# Reading a minibinder interface on a WGR domain

The surface covered by the binder combines several β-strands with neighboring helices and loops, and offers both greasy and charged side chains. It belongs to a WGR domain-containing protein from a marine sediment metagenome.

Target sequence: MTRLVVCRASETDTGNHYHREGEKRFYVTIIRDTRVGFLLGPYSNHQEAVDHVEHGRKLATGADFWADFDSFGTVSLPAEVSKRTVFGS

Starting minibinder, 90 residues: MKIARLNFRLLDGENIEITITLEDGRVVSSTVPLAEFIEKIENGENEIEVEGVKFRISEQTARAILALIAASDGPDIDSTIFPPAERLPN

Predicted structure:
């Protein structure tokens, strides 16, 4: 299953509040051109993933200097989806 | 006008809430039909209109938006993008 399902929330909703309904896992991502790479995770809430974005950026840039020019962010997936991450969970 | 981050949240299956946080801490938000938003960005209209104000985004940021939304081929989108820092290589 390669489909990414993003949990429903306002800008601050997932980061400040999360529910057990439809369990979701959050990941730190790198975006280069049209590709999305998974760097860190899973985390149990959105704010936890957001708090790790800078850590993921540093790890990625350490491994590939050009990652300093990429976009970074977060996504969510249903808990039953297991994504391998470059730098662990 | 500098964007610190963008958040995208799919609402009610067809509309996307776009929230822009500026570097000075201001937060602006609006909701648009997802299909219309995607079409505009795909056509090279690298602007996001939020609360009546147009925010110009880089081509790189536009591609990142499309990549995250396309990767979210489901009923829910809740993604955050931090635009790349303007930095010189080491």
């Amino acid at each position: 299953m390669t489909r990414l399902v993003v949990c429903r929330a306002s800008e601050t909703d997932t980061g400040n509040h999360y529910h057990r309904e439809g369990e979701k896992r959050f990941y730190v991502t790198i975006i280069r051109d049209t590709r999305v790479g998974f760097l860190l995770g899973p985390y149990s809430n959105h704010q936890e993933a957001v708090d790790h974005v800078e850590h993921g950026r540093k790890l990625a840039t350490g491994a590939d200097f050009w990652a300093d020019f990429d976009s970074f962010g977060t996504v969510s997936l249903p808990a039953e989806v297991s994504k391998r991450t470059v730098f662990g969970s | 006008m500098k964007i610190a981050r963008l958040n995208f949240r799919l609402l009610d299956g067809e509309n996307i809430e776009i929230t822009i946080t500026l570097e000075d801490g201001r937060v602006v938000s609006s909701t648009v039909p997802l299909a219309e938003f995607i079409e505009k960005i795909e056509n090279g209209e690298n602007e996001i209109e939020v609360e009546g104000v147009k925010f110009r985004i880089s081509e790189q940021t536009a591609r990142a938006i499309l990549a995250l939304i396309a990767a979210s081929d489901g009923p829910d989108i809740d993604s955050t993008i931090f635009p790349p820092a303007e930095r010189l290589p080491n």

All complexes here are models, and every binding outcome is a prediction drawn from them rather than a measurement. Each variant is compared with the parent sequence, the best design up to that point. Target residues are labelled as such; all others are the binder's.

## 1. Q60R, D73E and A85R

Q: Gln60, in helix 2, hydrogen-bonds to the backbone of target Phe69, while loop residues Asp73 and Ala85 make no steady contact. What do Q60R, D73E and A85R do?

A: The variant ranks better and becomes the parent sequence. In a shifted pose, Arg60 keeps the hydrogen bond, and Glu73 reaches target Leu77 and Lys83. Arg85 forms salt bridges with target Glu54 and Asp68, despite lying against the like-charged target Arg57. The new charge pairs probably help.

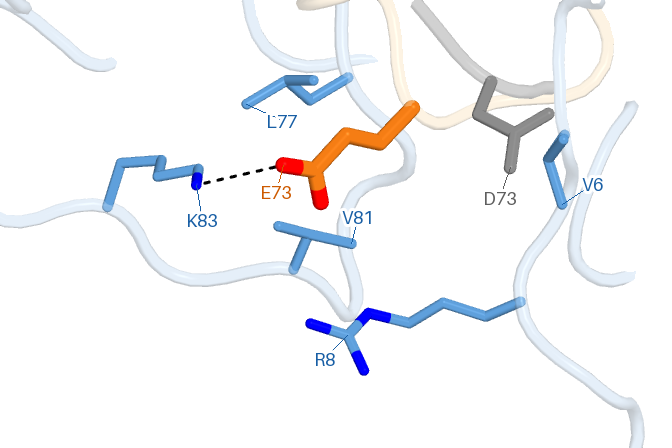
D73E near target Leu77 and Lys83, with the old side chain gray, the new one orange and target residues blue. In every panel, a dashed line is a polar contact in that particular model; the text follows the consensus of the predictions, so the two can differ.

## 2. R60N and R85M

Q: Arg60 bonds to the backbone of target Phe69, and Arg85 pairs with target Glu54 and Asp68. How does a variant with R60N and R85M fare?

A: It ranks far worse, and the parent sequence stays. No reliable pose emerges. Methionine cannot form salt bridges, a plausible cost, though the shorter Asn60 may contribute.

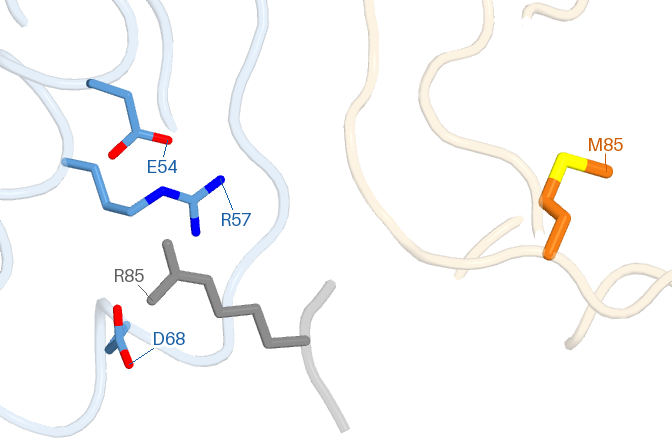
R85M overlaid on the earlier pose, beside target Glu54, Arg57 and Asp68.

## 3. A71V and E73I

Q: Ala71, in helix 2, rests on target Val36, and Glu73 contacts target Leu77 and Lys83. What follows from A71V and E73I?

A: The predicted effect is negative, so neither is kept. Val71 still meets target Val36, and Ile73 lies against target Leu77, Pro78 and Val81. The added hydrophobic contact apparently fails to repay the lost salt bridges, from position 73 to target Lys83 and from Asp78 to target Lys24.

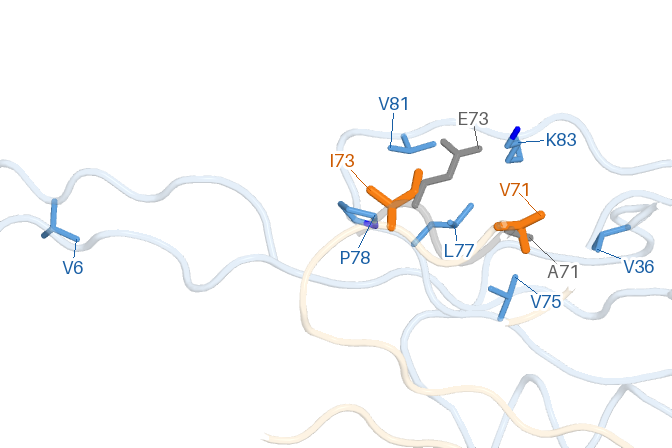
E73I and A71V with target Val36, Leu77, Pro78, Val81 and Lys83.

## 4. A71Q, R85M and R87M

Q: Ala71 touches target Val36, Arg85 pairs with target Glu54 and Asp68, and loop residue Arg87 leans on target Phe69. What happens with A71Q, R85M and R87M?

A: This variant is expected to be a weaker binder and is dropped. Gln71 stays on target Val36, but neither methionine holds a contact. The pose moves and salt bridges elsewhere disappear, suggesting that the arginines help position the binder.

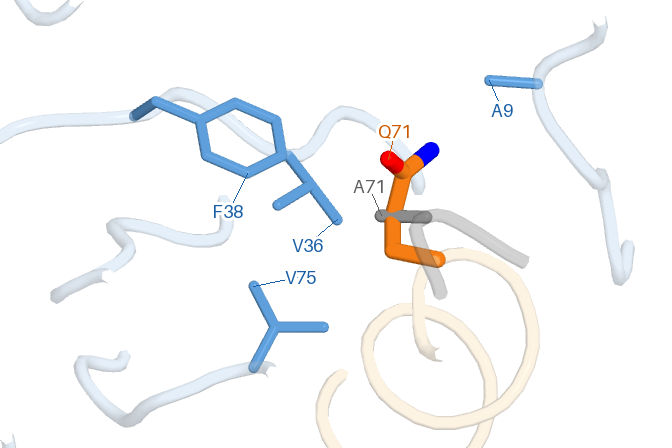
A71Q near target Val36, Phe38 and Val75.

## 5. D76E and P83E

Q: In the binder's loops, Asp76 forms a salt bridge with target Lys24, and Pro83 grazes target Ser71. What is the effect of D76E and P83E?

A: The pair is computed to be unfavorable and is discarded. Glu76 touches target Lys24 without a salt bridge, and Glu83 finds no steady partner. Glu73 and Asp78 lose their salt bridges too, perhaps because removing the proline loosens the chain.

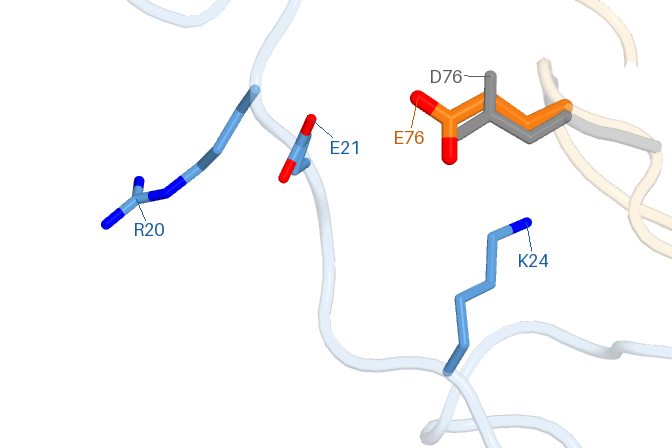
D76E near target Arg20, Glu21 and Lys24.

## 6. F82Y and E86K

Q: Phe82, in strand 6, sits against target Val53 and Phe72 and pairs with the latter's backbone. Loop residue Glu86 only brushes target Phe69. How do F82Y and E86K compare?

A: The variant ranks far better and takes over as parent sequence. Tyr82 preserves the old contacts, while Lys86 lies against target Asp68 and Phe69 and forms a salt bridge with the aspartate. Pro84 and Leu88 also settle on target Phe69, as Arg60 and Arg87 loosen their hold. Reversing the charge beside an acid is the likeliest benefit, though it is not tested alone.

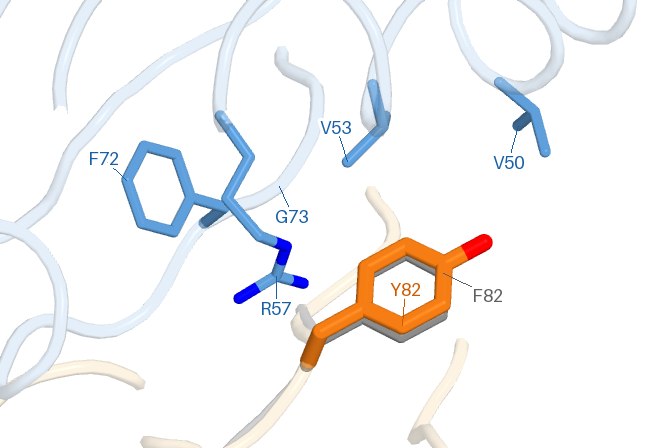
F82Y among target Val50, Val53, Arg57 and Phe72.

## 7. R60M, P84K and R85S

Q: Arg60 now just skims target Phe69, loop residue Pro84 covers target Phe69, Asp70 and Ser71, and Arg85 pairs with target Glu54. What comes of R60M, P84K and R85S?

A: They are predicted to destabilize the complex greatly, and the parent sequence stands. The binder has no dependable placement. Losing both a rigid proline and the neighboring charge pair could unsettle the loop.

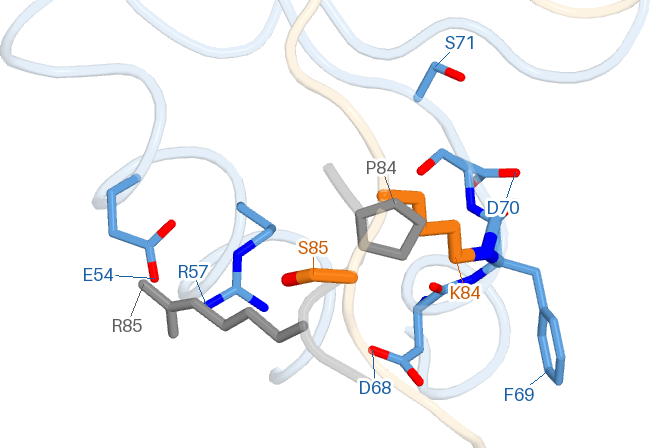
P84K and R85S with target Glu54, Arg57, Asp68 and Phe69.

## 8. D78N, I81V and L88F

Q: Asp78, in strand 6, pairs with target Lys24 and contacts target Phe26, His46 and Ser76. Ile81 lightly touches the target's Ser71–Gly73 stretch, and loop residue Leu88 rests on target Phe69. What do D78N, I81V and L88F change?

A: The predicted effect is neutral, and the parent sequence is retained. Asn78 keeps everything but the salt bridge, while Val81 and Phe88 make only glancing contact. The charge at 78 therefore looks dispensable.

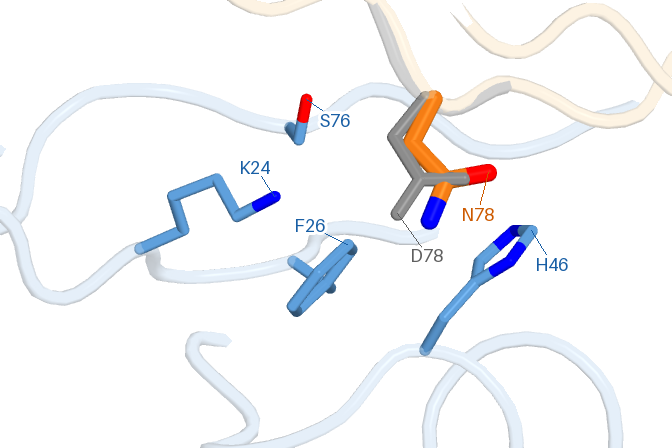
D78N among target Lys24, Phe26, His46 and Ser76.

## 9. R85D, K86S and R87V

Q: Arg85 pairs with target Glu54, Lys86 pairs with target Asp68, and Arg87 grazes target Phe69. How do R85D, K86S and R87V affect the complex?

A: The predicted effect is strongly negative, so all are rejected. Asp85 and Val87 have no steady partner, and Ser86 merely brushes target Arg57. Leu88 moves onto target Glu54 and Arg57, but the now more acidic loop presumably suits the target's acids poorly.

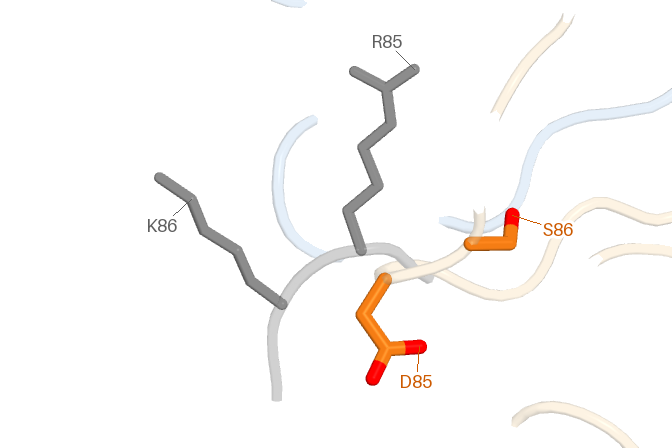
R85D and K86S, with the old binder overlaid on the new pose and no target residue near enough to draw.

## 10. A71M and R85A

Q: Ala71 sits on target Val36, and Arg85 contacts target Glu54 and Arg57. What results from A71M and R85A?

A: A much weaker binder is expected, and the parent sequence is unchanged. Met71 extends to target Phe38, and Ala85 makes a backbone hydrogen bond with target Asp68. These gains seem unable to replace the salt bridge, although methionine may itself fit poorly.

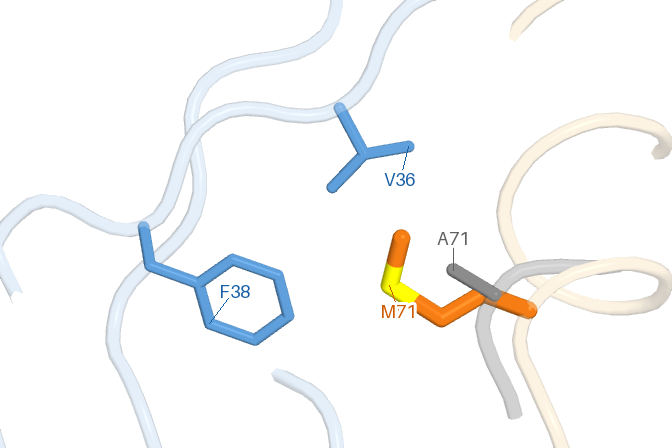
A71M beside target Val36 and Phe38.

## 11. T80L and P84V

Q: Thr80, in strand 6, hydrogen-bonds to target His46 and Thr74, and Pro84 covers target Phe69 to Ser71. Where do T80L and P84V lead?

A: The variant ranks far worse and is set aside, with no trustworthy pose. Leucine lacks threonine's hydroxyl and valine lacks proline's ring, so either hydrogen bonding or loop shape may suffer.

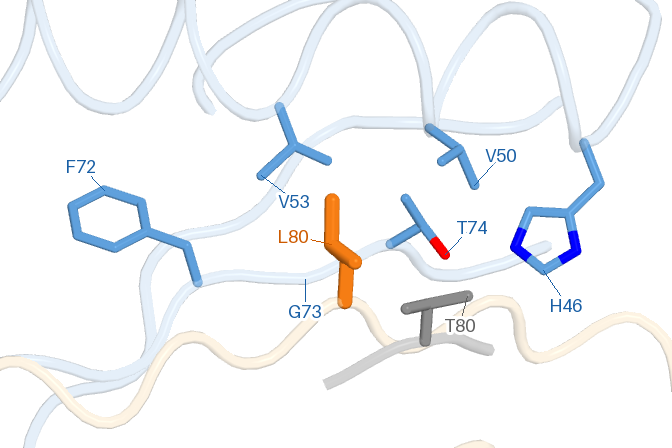
T80L overlaid on the earlier pose, near target His46, Val53 and Thr74.

## 12. S72Y and P89Y

Q: Ser72, just past helix 2, skims target Val75 to Leu77, and Pro89, near the chain's end, has no steady contact. What do S72Y and P89Y bring?

A: They are computed to be highly unfavorable and are not kept. No convincing pose is found. Tyrosine may be too large at 72, so close to the target strand.

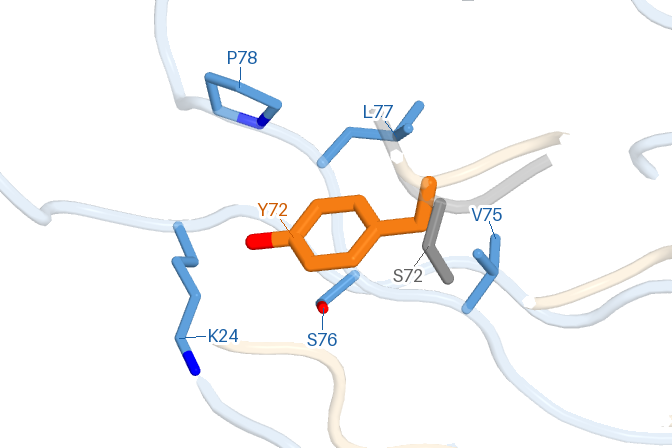
S72Y overlaid on the earlier pose, near target Val75, Ser76 and Leu77.

## 13. E73S and S79P

Q: Glu73 contacts target Leu77 and Lys83, and Ser79, in strand 6, hydrogen-bonds to the backbone of target Thr74. What is predicted for E73S and S79P?

A: The variant ranks far worse, leaving the parent sequence in place. Its placement is uncertain. Proline has no backbone NH and probably distorts the strand, while serine is too short to mimic Glu73.

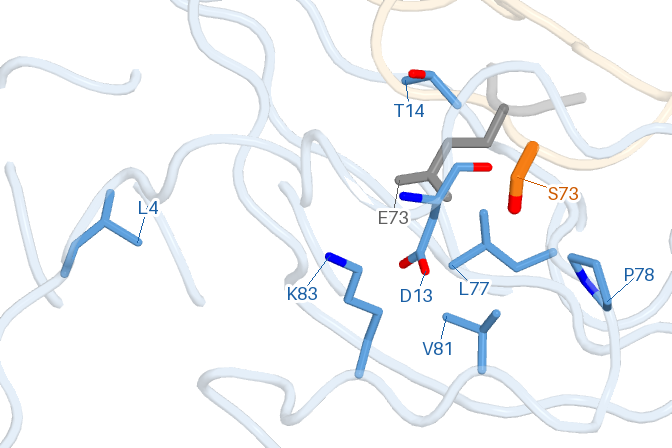
E73S near target Leu77, Pro78 and Lys83.

## 14. A67V and R85Y

Q: Ala67, in helix 2, lies against target Thr34, and Arg85 pairs with target Glu54. How does the binder respond to A67V and R85Y?

A: The predicted effect is severely negative, and the variant is dropped. Without a reliable pose, the cause can only be inferred: valine may crowd the helix contact, and tyrosine lacks the positive charge.

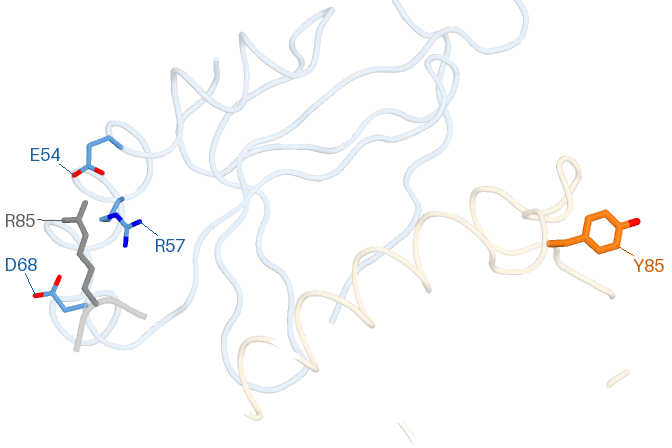
R85Y overlaid on the earlier pose, beside target Glu54, Arg57 and Asp68.

## 15. D78I and S79A

Q: Asp78 contacts target Lys24, Phe26, His46 and Ser76, and Ser79 bonds to the backbone of target Thr74. What is the outcome of D78I and S79A?

A: They are predicted to stabilize the complex and form the new parent sequence. Ile78 lies against target Phe26 and His46 and pairs backbones with target Ser76, while Ala79 meets target Val75. Both salt bridges to target Lys24 vanish, with Asp76 now making a backbone hydrogen bond there. Nonpolar side chains seem well suited to these ring and valine neighbors.

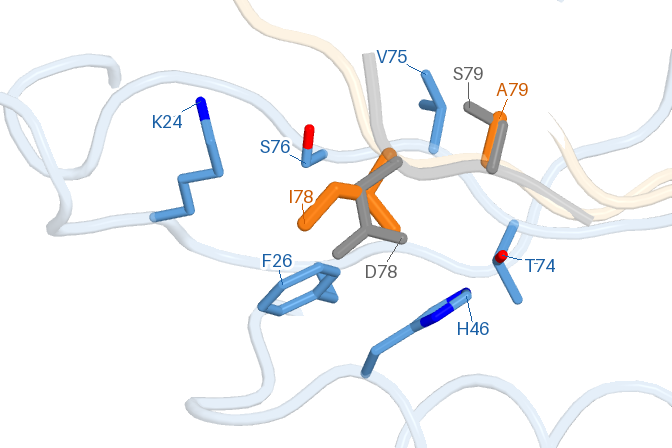
D78I and S79A with target Phe26, His46, Val75 and Ser76.

## 16. L68I, I78Y and P83N

Q: Leu68, in helix 2, contacts target Thr29, Ile31, Val36 and Val75. Ile78 rests on target Phe26 and His46, and Pro83 grazes target Ser71. What about L68I, I78Y and P83N?

A: The set is computed to be very unfavorable and is rejected. The pose shifts, Ile68 misses target Thr29, and Asn83 only brushes target Arg57. Tyr78 trades the old rings for target Tyr18, suggesting that it is too big for the original site.

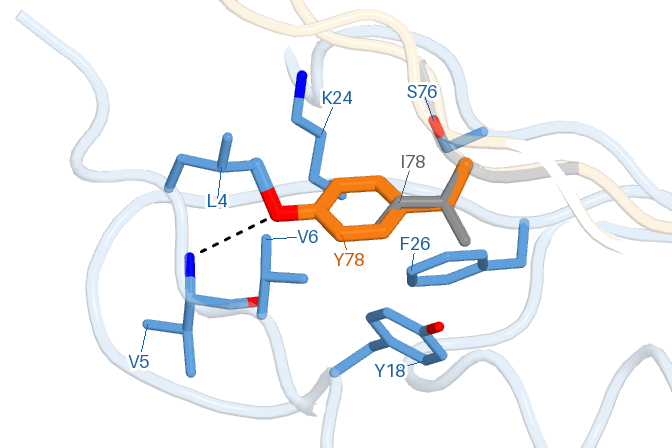
I78Y near target Tyr18, Lys24 and Phe26.

## 17. E47V and D76N

Q: Glu47, in strand 4, makes no steady target contact, and Asp76 has a backbone hydrogen bond with target Lys24. What do E47V and D76N do?

A: This variant is expected to be a stronger binder and becomes the parent sequence. Val47 has no target partner either, and Asn76 keeps the same bond, so the contacts do not explain the gain.

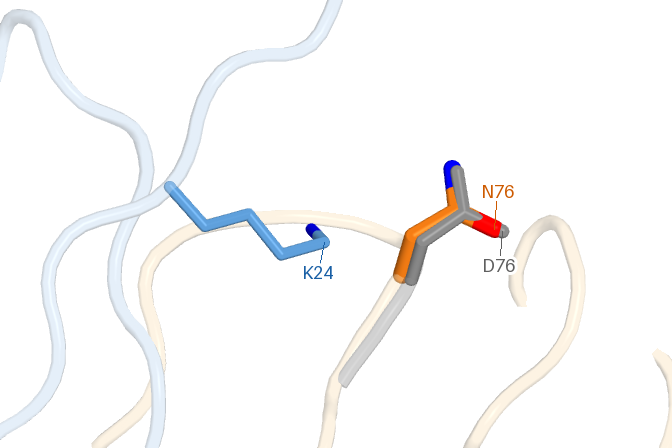
D76N beside target Lys24.

## 18. D12N, S72A and I81F

Q: Loop residue Asp12 has no steady contact, Ser72 skims target Ser76 and Leu77, and Ile81 lightly touches target Ile31 and Ser71 to Gly73. How do D12N, S72A and I81F fare?

A: The predicted effect is positive, and all are carried forward. Asn12 remains unengaged, but Ala72 settles on target Val75 and Phe81 on target Ile31 and Ser71. Arg60 also gains salt bridges with target Asp33 and Asp70. Firmer packing in place of glancing contact is a likely contributor.

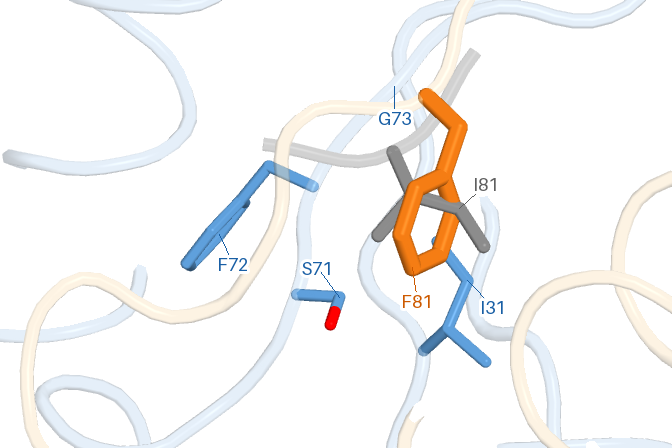
I81F with target Ile31, Ser71, Phe72 and Gly73.

## 19. A67L and A72L

Q: Ala67 rests on target Thr34, and Ala72 on target Val75. What happens with A67L and A72L?

A: The variant ranks far worse, and the parent sequence holds. Both leucines keep those partners, and Leu67 adds target Ile31. However, Arg60 loses target Asp33, Arg63 loses target Thr34, and Leu68 loses target Thr29, as though the bulk props the helix away.

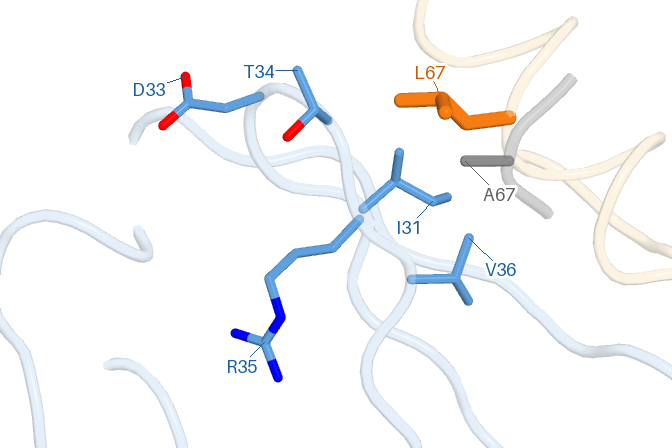
A67L near target Ile31, Asp33 and Thr34.

## What the target wants

The best design is variant 18, which ranks far better than the start and has a confidently modeled interface. It carries D12N, E47V, Q60R, S72A, D73E, D76N, D78I, S79A, I81F, F82Y, A85R and E86K.

Final sequence: MKIARLNFRLLNGENIEITITLEDGRVVSSTVPLAEFIEKIENGENVIEVEGVKFRISERTARAILALIAAAEGPNIIATFYPPRKRLPN

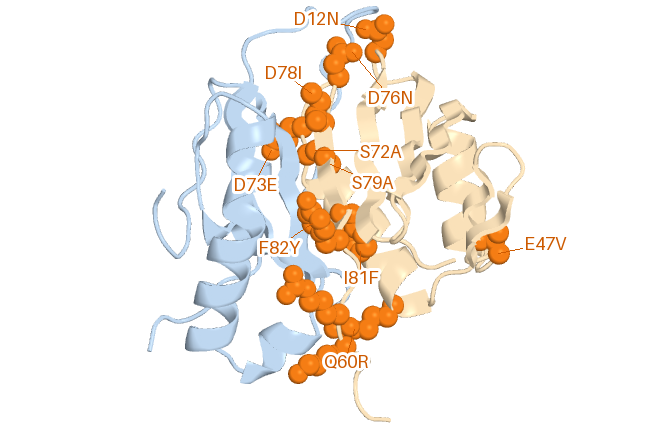
The final complex, with the target pale blue, the binder pale orange and side chains that differ from the start as orange spheres.

Substitutions always come in groups here, so preferences at single positions are inferences. The predictions favor an intact strand 6 paired with the backbone of target Phe72, Thr74 and Ser76. It carries a medium-sized hydrophobic residue at 78, alanine at 79, a hydrogen-bonding threonine at 80, and aromatic rings at 81 and 82.

Along helix 2 and just beyond, they favor alanines at 67, 71 and 72, with Leu68 against target Thr29, Ile31 and Val75. Glu73 covers target Leu77, and Arg60 reaches target Asp33 and Asp70. In the closing loop, positive side chains at 85 and 86 match target Glu54 and Asp68, and every variant that replaces Arg85 ranks worse.

The predictions argue against removing those charges, enlarging the three alanines, replacing Pro83 or Pro84, and putting proline at 79 or tyrosine at 78. Salt bridges to target Lys24 appear optional.